A binder for this actinomycete HTH cro/C1-type domain-containing protein faces a chemically mixed site. Aromatic side chains lie among hydroxyl groups, acids and bases, across short helices and their connecting loops. The problem is to cover the nonpolar surface without stranding polar groups that would otherwise bond to water.

Target sequence: MSEDEGVLAARVDHLFRTVRADDGGEYTFEEVAEAIRAKGGPTISATYLWQLRKGVRDNPTKRHVEALASFFGVPPAYFFDAAEAARIDAELTLLNALRDAPVRQLALRARGLSDKSLATIAEMVERVRELEGLSQEDGSR

Starting minibinder, 72 residues: SRRRSLRRGSPEFRALLRKLRRLKREARREGKSANEIADILMGAFFEEFGDDEDTDDEEVEEAWDEFREGLA

Here is the predicted structure of the unmutated complex.
């Protein structure tokens, strides 16, 4: 058995466990499959996703990898590059330690956005904080 | 290896559906999460449906979707 085969399943499993749905639970396989199809992605069935997670299947197409990466907000290299996987997993661990569930979910959903998109979002967050009086209090110090 | 005999309404389909319903009730009583329940049910489905990797993915998903309807 190739170590790469077990590694893919472990990385898929980790994403399901750490990238949470709005209710704080894992996305179901059906939710992932439908979300991918709804965005014009390839057909990926709930049973195929389960097989990938369990290691029963270990040869996804490039399109399948890209769709999974996009859904979970990670780069496709996450599934194949040990250094990238370790970096992303450390970030997910930190994000999941956030106690405020709406803040945690926002942070998890922002993963995978471009640097320019993230900068725009950060500016929007700062404008909302100013409107609520939070940044002005911190900025006066 | 009676994959085609698992059509809706067959005795094999109904027997597997009863098994899956029982497993689902048991898992719910134990407080298992949605994906833990999916592990149990899909594991049992592939055990009965077969583990032939030559089976068409669309055929497998259609069969699973029929069981999902019966598990609601």
């Amino acid at each position: 058995m190739s170590e790469d085969e077990g590694v893919l399943a472990a990385r898929v499993d980790h994403l399901f466990r750490t990238v949470r749905a709005d209710d704080g639970g894992e996305y179901t396989f059906e939710e992932v499959a439908e979300a991918i199809r709804a965005k014009g992605g390839p057909t990926i069935s709930a049973t195929y996703l389960w097989q990938l997670r369990k290691g029963v299947r270990d040869n996804p197409t490039k399109r399948h990898v890209e769709a999974l990466a996009s859904f979970f907000g990670v780069p496709p290299a996450y599934f194949f590059d040990a250094a990238e996987a370790a970096r992303i997993d450390a970030e997910l661990t930190l994000l999941n330690a956030l106690r405020d569930a709406p803040v945690r979910q926002l942070a998890l959903r922002a993963r995978g956005l471009s640097d320019k998109s993230l900068a725009t979002i950060a500016e929007m967050v700062e404008r909302v904080r100013e409107l609520e009086g939070l940044s002005q209090e911190d900025g006066s110090r | 290896s009676r994959r085609r005999s698992l059509r809706r309404g067959s005795p094999e389909f109904r027997a597997l559906l009863r098994k899956l319903r029982r497993l689902k009730r048991e898992a719910r009583r134990e407080g298992k999460s949605a994906n833990e329940i999916a592990d149990i049910l899909m594991g049992a489905f592939f055990e009965e449906f077969g583990d032939d990797e030559d089976t068409d993915d669309e055929e497998v998903e259609e069969a699973w979707d029929e069981f999902r309807e019966g598990l609601a």

All structures and binding effects described here are model predictions, and experiments might show otherwise.

The binder meets the site with its second and third helices. Each candidate carries one swap in the binder and is compared with the parent, the best design up to that point.

## Candidate 1: Met42Gly

With Met42Gly, in helix 2, the modelled interface deteriorates. The methionine lies against target Ala46, Thr47 and Trp50, whereas the glycine variant cannot be placed reliably on the target. Glycine removes the side chain and tends to loosen helices, and either effect could contribute. The starting design remains the parent.

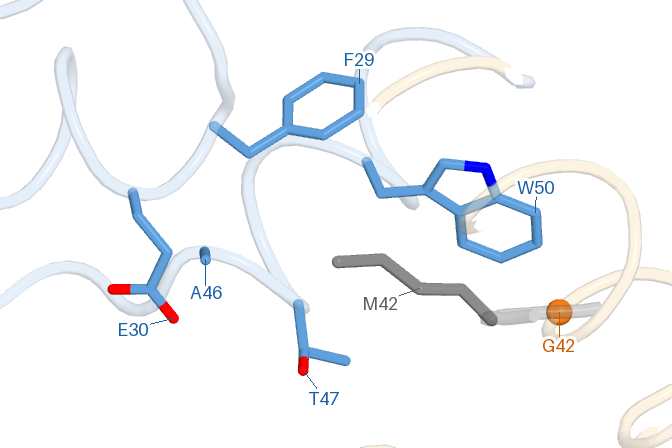
Met42Gly beside target Ala46, Thr47 and Trp50, with the old side chain in gray, the new residue in orange and target residues in blue. In every panel, a dashed line is a polar contact in that particular model; the text counts only contacts that most of the models share.

## Candidate 2: Asp57Leu

Asp57Leu, in helix 3, underperforms in silico and is dropped. The aspartate forms a salt bridge with target Arg57, and the variant has no dependable binding geometry. Leucine offers no countercharge to arginine, which plausibly accounts for the loss.

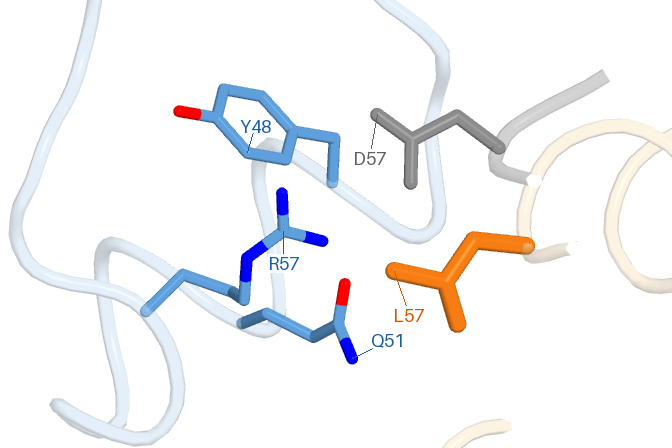
Asp57Leu laid onto the parent's pose, near target Tyr48, Gln51 and Arg57.

## Candidate 3: Asp39Ser

The calculation disfavors Asp39Ser, in helix 2, and the parent stands. The aspartate both accepts a hydrogen bond from target Trp50 and pairs with the charge of target Lys54. With serine, the binder's placement becomes uncertain, probably because a short, neutral side chain cannot fill both roles.

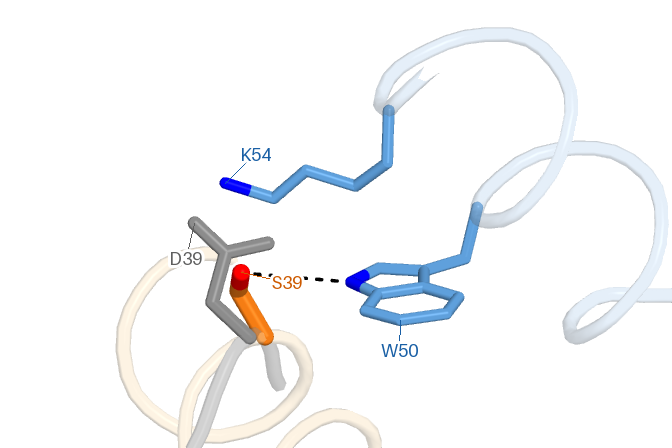
Asp39Ser with target Trp50 and Lys54.

## Candidate 4: Asp39Ile

Asp39Ile is strongly disfavored by the calculation and is discarded. No credible arrangement of the complex emerges. Isoleucine has ample bulk but cannot reproduce either polar interaction with target Trp50 and Lys54, suggesting that hydrocarbon is a poor substitute for the carboxylate here.

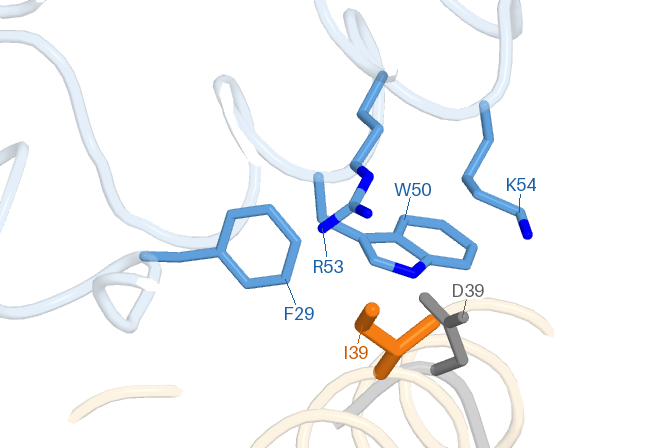
Asp39Ile superimposed on the parent's pose, with target Phe29, Trp50, Arg53 and Lys54.

## Candidate 5: Asp39Gly

The modelled interface deteriorates sharply with Asp39Gly, so aspartate stays. Glycine has no side chain to offer target Trp50 or Lys54, and the binding mode is left unresolved. Added flexibility in helix 2 may compound the loss of those bonds.

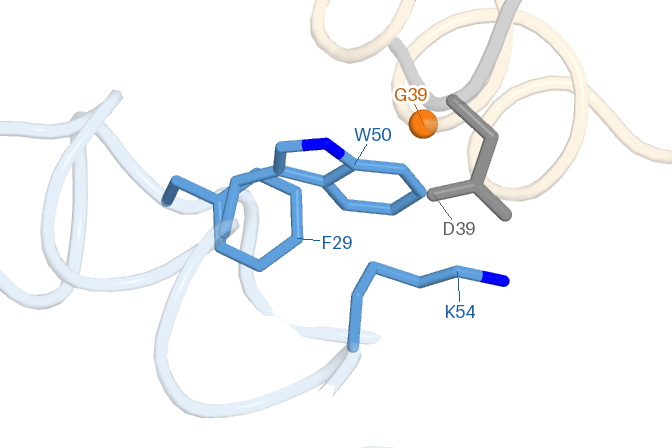
Asp39Gly near target Phe29, Trp50 and Lys54.

## Candidate 6: Asn35Trp

Asn35Trp, in helix 2, performs about as well as the parent in silico and is not adopted. The asparagine hydrogen-bonds to target Glu26 and the backbone of target Tyr27. Tryptophan instead rests against target Glu26, Phe29, Trp50 and Arg53. Elsewhere, binder Glu61 gains a hydrogen bond to the backbone of target Thr47, while binder Ala38 loses touch with target Phe29. The gains and losses appear to cancel.

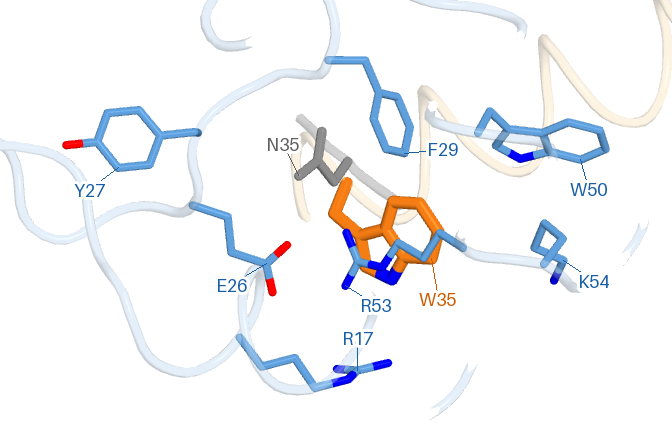
Asn35Trp among target Glu26, Tyr27, Phe29, Trp50 and Arg53.

## Candidate 7: Phe46Leu

Phe46Leu, further along helix 2, underperforms in silico and is set aside. The phenyl ring covers target Thr47, Trp50 and Gln51, but the leucine variant finds no well-defined position. Since leucine is also hydrophobic, the ring's reach or flat shape seems to matter.

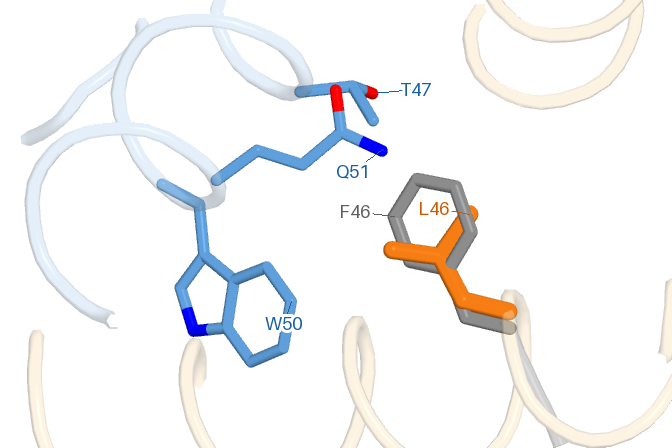
Phe46Leu with target Thr47, Trp50 and Gln51.

## Candidate 8: Met42Val

The calculation heavily disfavors Met42Val, leaving the parent unchanged. Methionine's fit against target Ala46, Thr47 and Trp50 gives way to an uncertain complex. Valine is short, branches close to the backbone and suits helices poorly, so like glycine it probably fails to fill this space. The contacts do not explain why it fares worse than glycine.

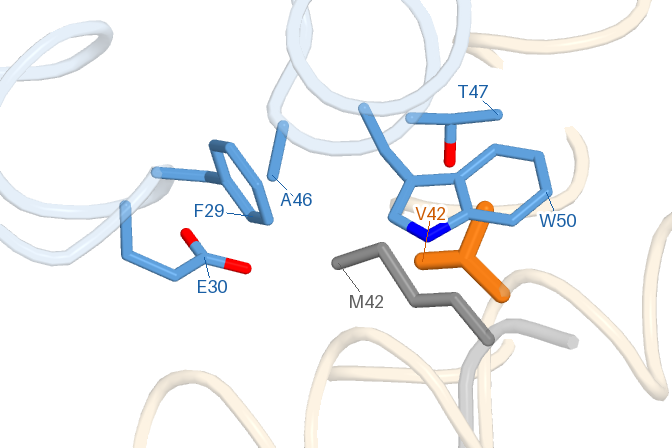
Met42Val facing target Phe29, Ala46, Thr47 and Trp50.

## Candidate 9: Asn35Asp

Asn35Asp underperforms by a wide margin in silico and is rejected. The parent's amide bonds to target Glu26 and the Tyr27 backbone, while the variant cannot be positioned with confidence. Aspartate keeps the shape but loses the hydrogen-bond donor and brings negative charge toward target Glu26. Repulsion is a reasonable inference, given that the much larger but neutral tryptophan is tolerated.

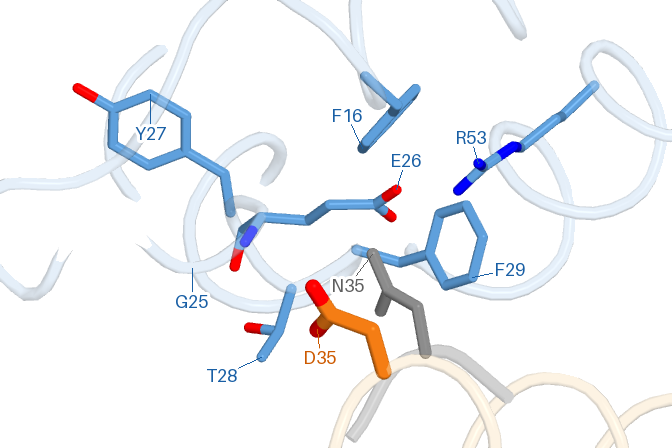
Asn35Asp laid onto the parent's pose, beside target Glu26, Tyr27, Thr28 and Phe29.

## Candidate 10: Trp64Asn

With Trp64Asn, in helix 3, the modelled interface deteriorates severely, and tryptophan is retained. The indole lies against target Thr47, and no trustworthy complex is obtained without it. The penalty is large for so limited a contact, so the ring may also brace the binder's own helices.

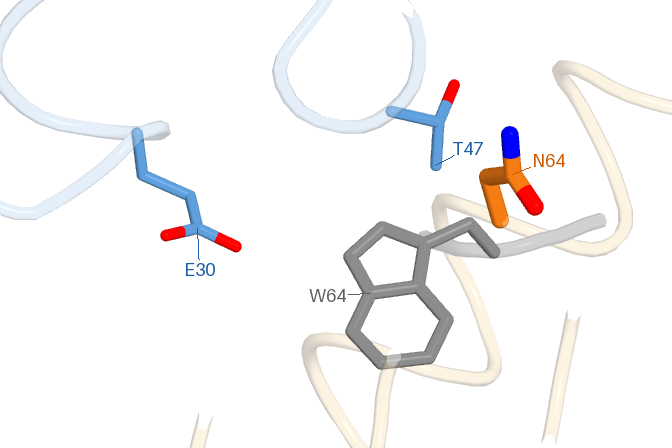
Trp64Asn superimposed on the parent's pose, with target Glu30 and Thr47.

## Candidate 11: Ala38Glu

Ala38Glu, in helix 2, far outperforms the starting design in silico and becomes the parent. Alanine simply touches target Phe29. Glutamate lies along target Thr28 and Phe29 and hydrogen-bonds to the backbone of target Phe29 and Glu30. These residues begin a helix, where backbone NH groups typically lack partners, so the carboxylate probably acts as a cap.

That benefit apparently outweighs having both binder Glu38 and Glu61 near the like charge of target Glu30. Binder Asn35 also adjusts, giving up its hydrogen bond to target Glu26 and settling against target Tyr27 and Thr28.

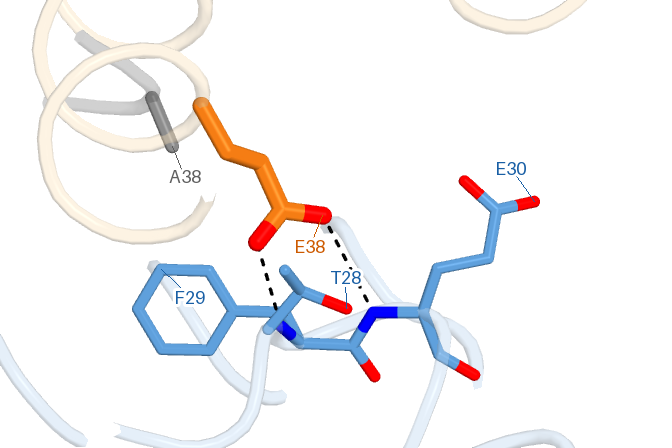
Ala38Glu with target Thr28, Phe29 and Glu30.

## Candidate 12: Thr55Glu

Thr55Glu, in the loop before helix 3, leaves the modelled interface essentially unchanged and is not kept. Threonine has no consistent partner on the target, and glutamate only grazes target Arg57. An opposite charge presumably adds little when the encounter is so slight.

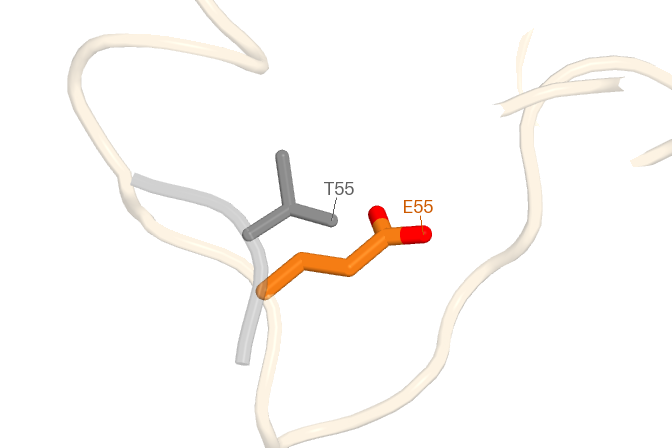
Thr55Glu, with no target residue near enough to be drawn.

## Candidate 13: Glu53Ile

The calculation is indifferent to Glu53Ile, in the same loop, and the parent stands. Glutamate leans on target Arg57, whereas isoleucine makes no lasting contact. This side-chain interaction therefore seems dispensable.

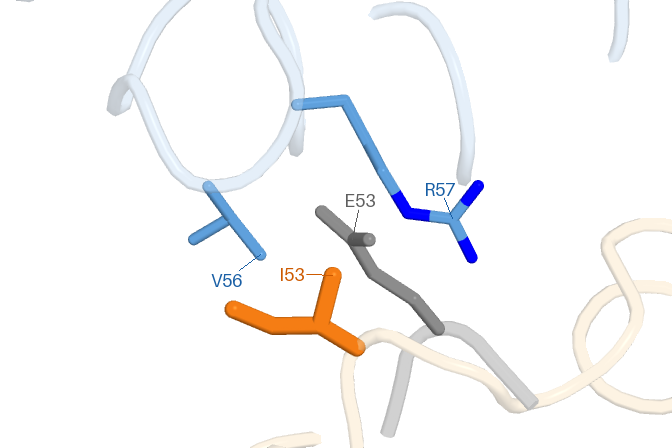
Glu53Ile near target Val56 and Arg57.

## Candidate 14: Glu61Asp

Glu61Asp, in helix 3, roughly matches the parent in silico and is not carried forward. Glutamate touches target Ser45 and bonds to both the side chain and backbone of target Thr47, but sits near target Glu30. The shorter aspartate escapes that like charge and adds a hydrogen bond to target Ser45, yet keeps only the side-chain bond to Thr47. Binder Asp51 also loses contact with target Val56. The exchange appears to be an even one.

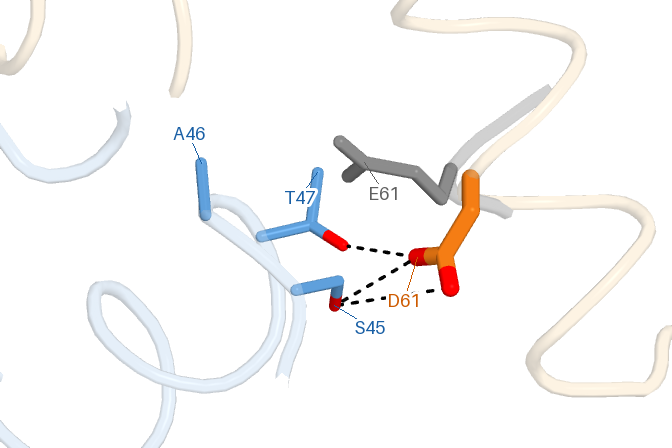
Glu61Asp beside target Ser45, Ala46 and Thr47.

## Candidate 15: Arg68Leu

Arg68Leu, late in helix 3, is neither favored nor disfavored by the calculation, so arginine stays. Its salt bridge with target Glu30 disappears, and leucine finds no stable partner. Binder Asn35 also loses its packing and backbone hydrogen bond with target Tyr27. Neither attachment seems essential in this parent.

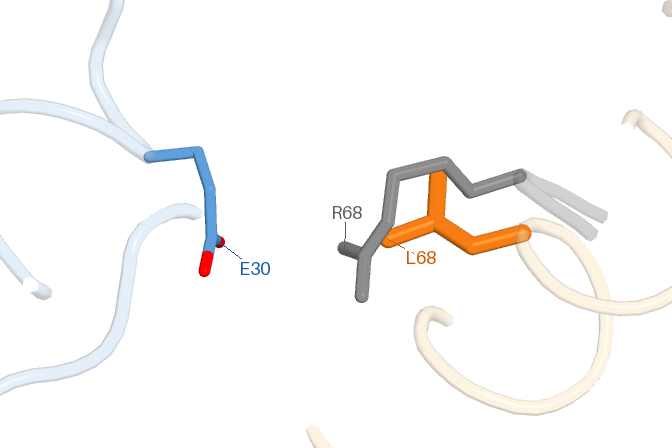
Arg68Leu with target Glu30.

## Candidate 16: Asp39Pro

The modelled interface deteriorates with Asp39Pro, and the swap is discarded. The hydrogen bond to target Trp50 and salt bridge to target Lys54 are replaced by glancing contact with target Phe29 and Trp50. Binder Asn35 also comes away from target Tyr27 and Thr28. As with the other swaps here, the missing carboxylate is the likely cause, though proline may additionally disturb the helix.

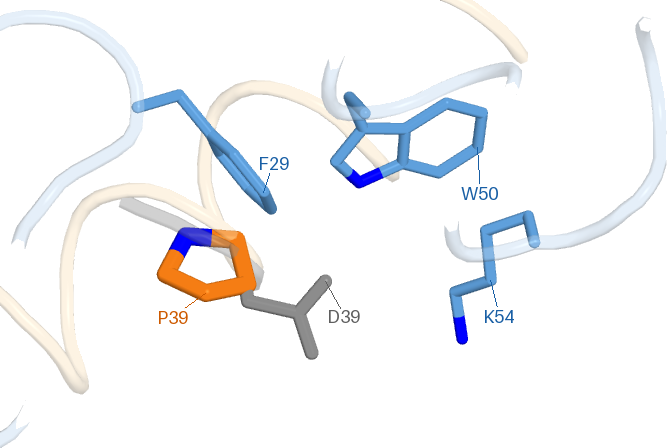
Asp39Pro near target Phe29, Trp50 and Lys54.

## Candidate 17: Glu61Gln

With Glu61Gln the modelled interface improves, and the swap is kept. Glutamine preserves the contact with target Ser45 and the hydrogen bonds to target Thr47, adds a bond to the backbone of target Ala46, and removes the like charge near target Glu30. Aspartate also avoids that charge without a net gain, so the advantage probably lies in combining glutamate's reach with a neutral amide that can donate as well as accept hydrogen bonds.

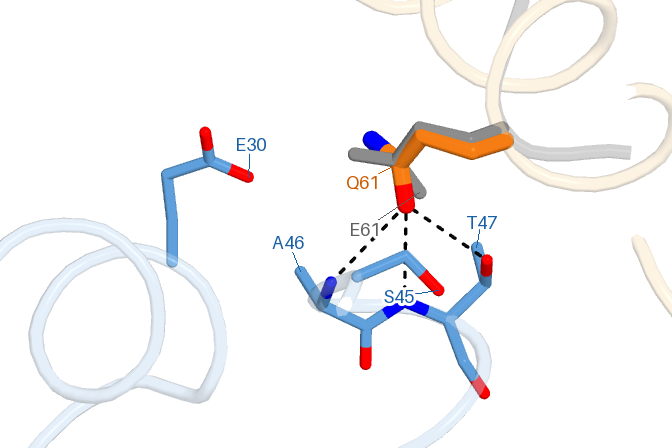
Glu61Gln with target Glu30, Ser45, Ala46 and Thr47.

## The resulting design

The best design combines Ala38Glu and Glu61Gln. It far outperforms the starting design in silico, and its interface is predicted with confidence.

Final sequence: SRRRSLRRGSPEFRALLRKLRRLKREARREGKSANEIEDILMGAFFEEFGDDEDTDDEEVQEAWDEFREGLA

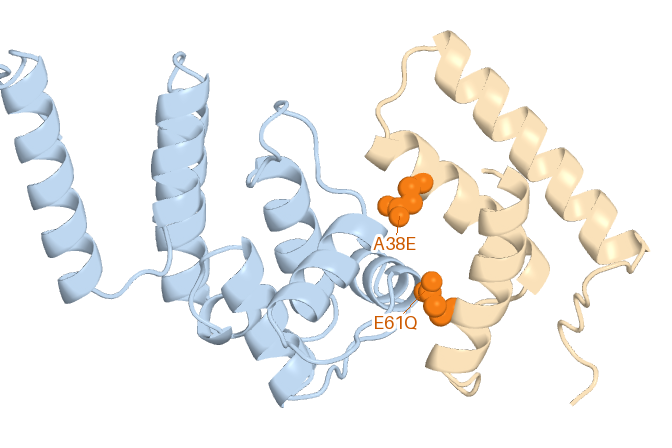
The final complex, with the target in pale blue, the binder in pale orange and the Ala38Glu and Glu61Gln side chains as orange spheres.

## What the target asks of a binder

The predictions favor large hydrophobic side chains over the target helix bearing Thr47 and Trp50: a long, unbranched methionine at binder position 42 and aromatic rings at 46 and 64. Around this core they favor precisely placed polar groups. Binder Asp39 links target Trp50 and Lys54, binder Glu38 engages the backbone of target Phe29 and Glu30, and binder Gln61 engages that of target Ala46 and Thr47. Aspartate is also preferred to leucine at binder position 57, although in the final model it rests against target Tyr48 instead of pairing with target Arg57.

Binder position 35 accepts neutral asparagine or tryptophan, and positions 53, 55 and 68 tolerate the swaps tried. The changes to avoid, according to the calculation, are shrinking the core side chains, removing the carboxylate at binder position 39, and placing an acid at binder position 35 beside target Glu26.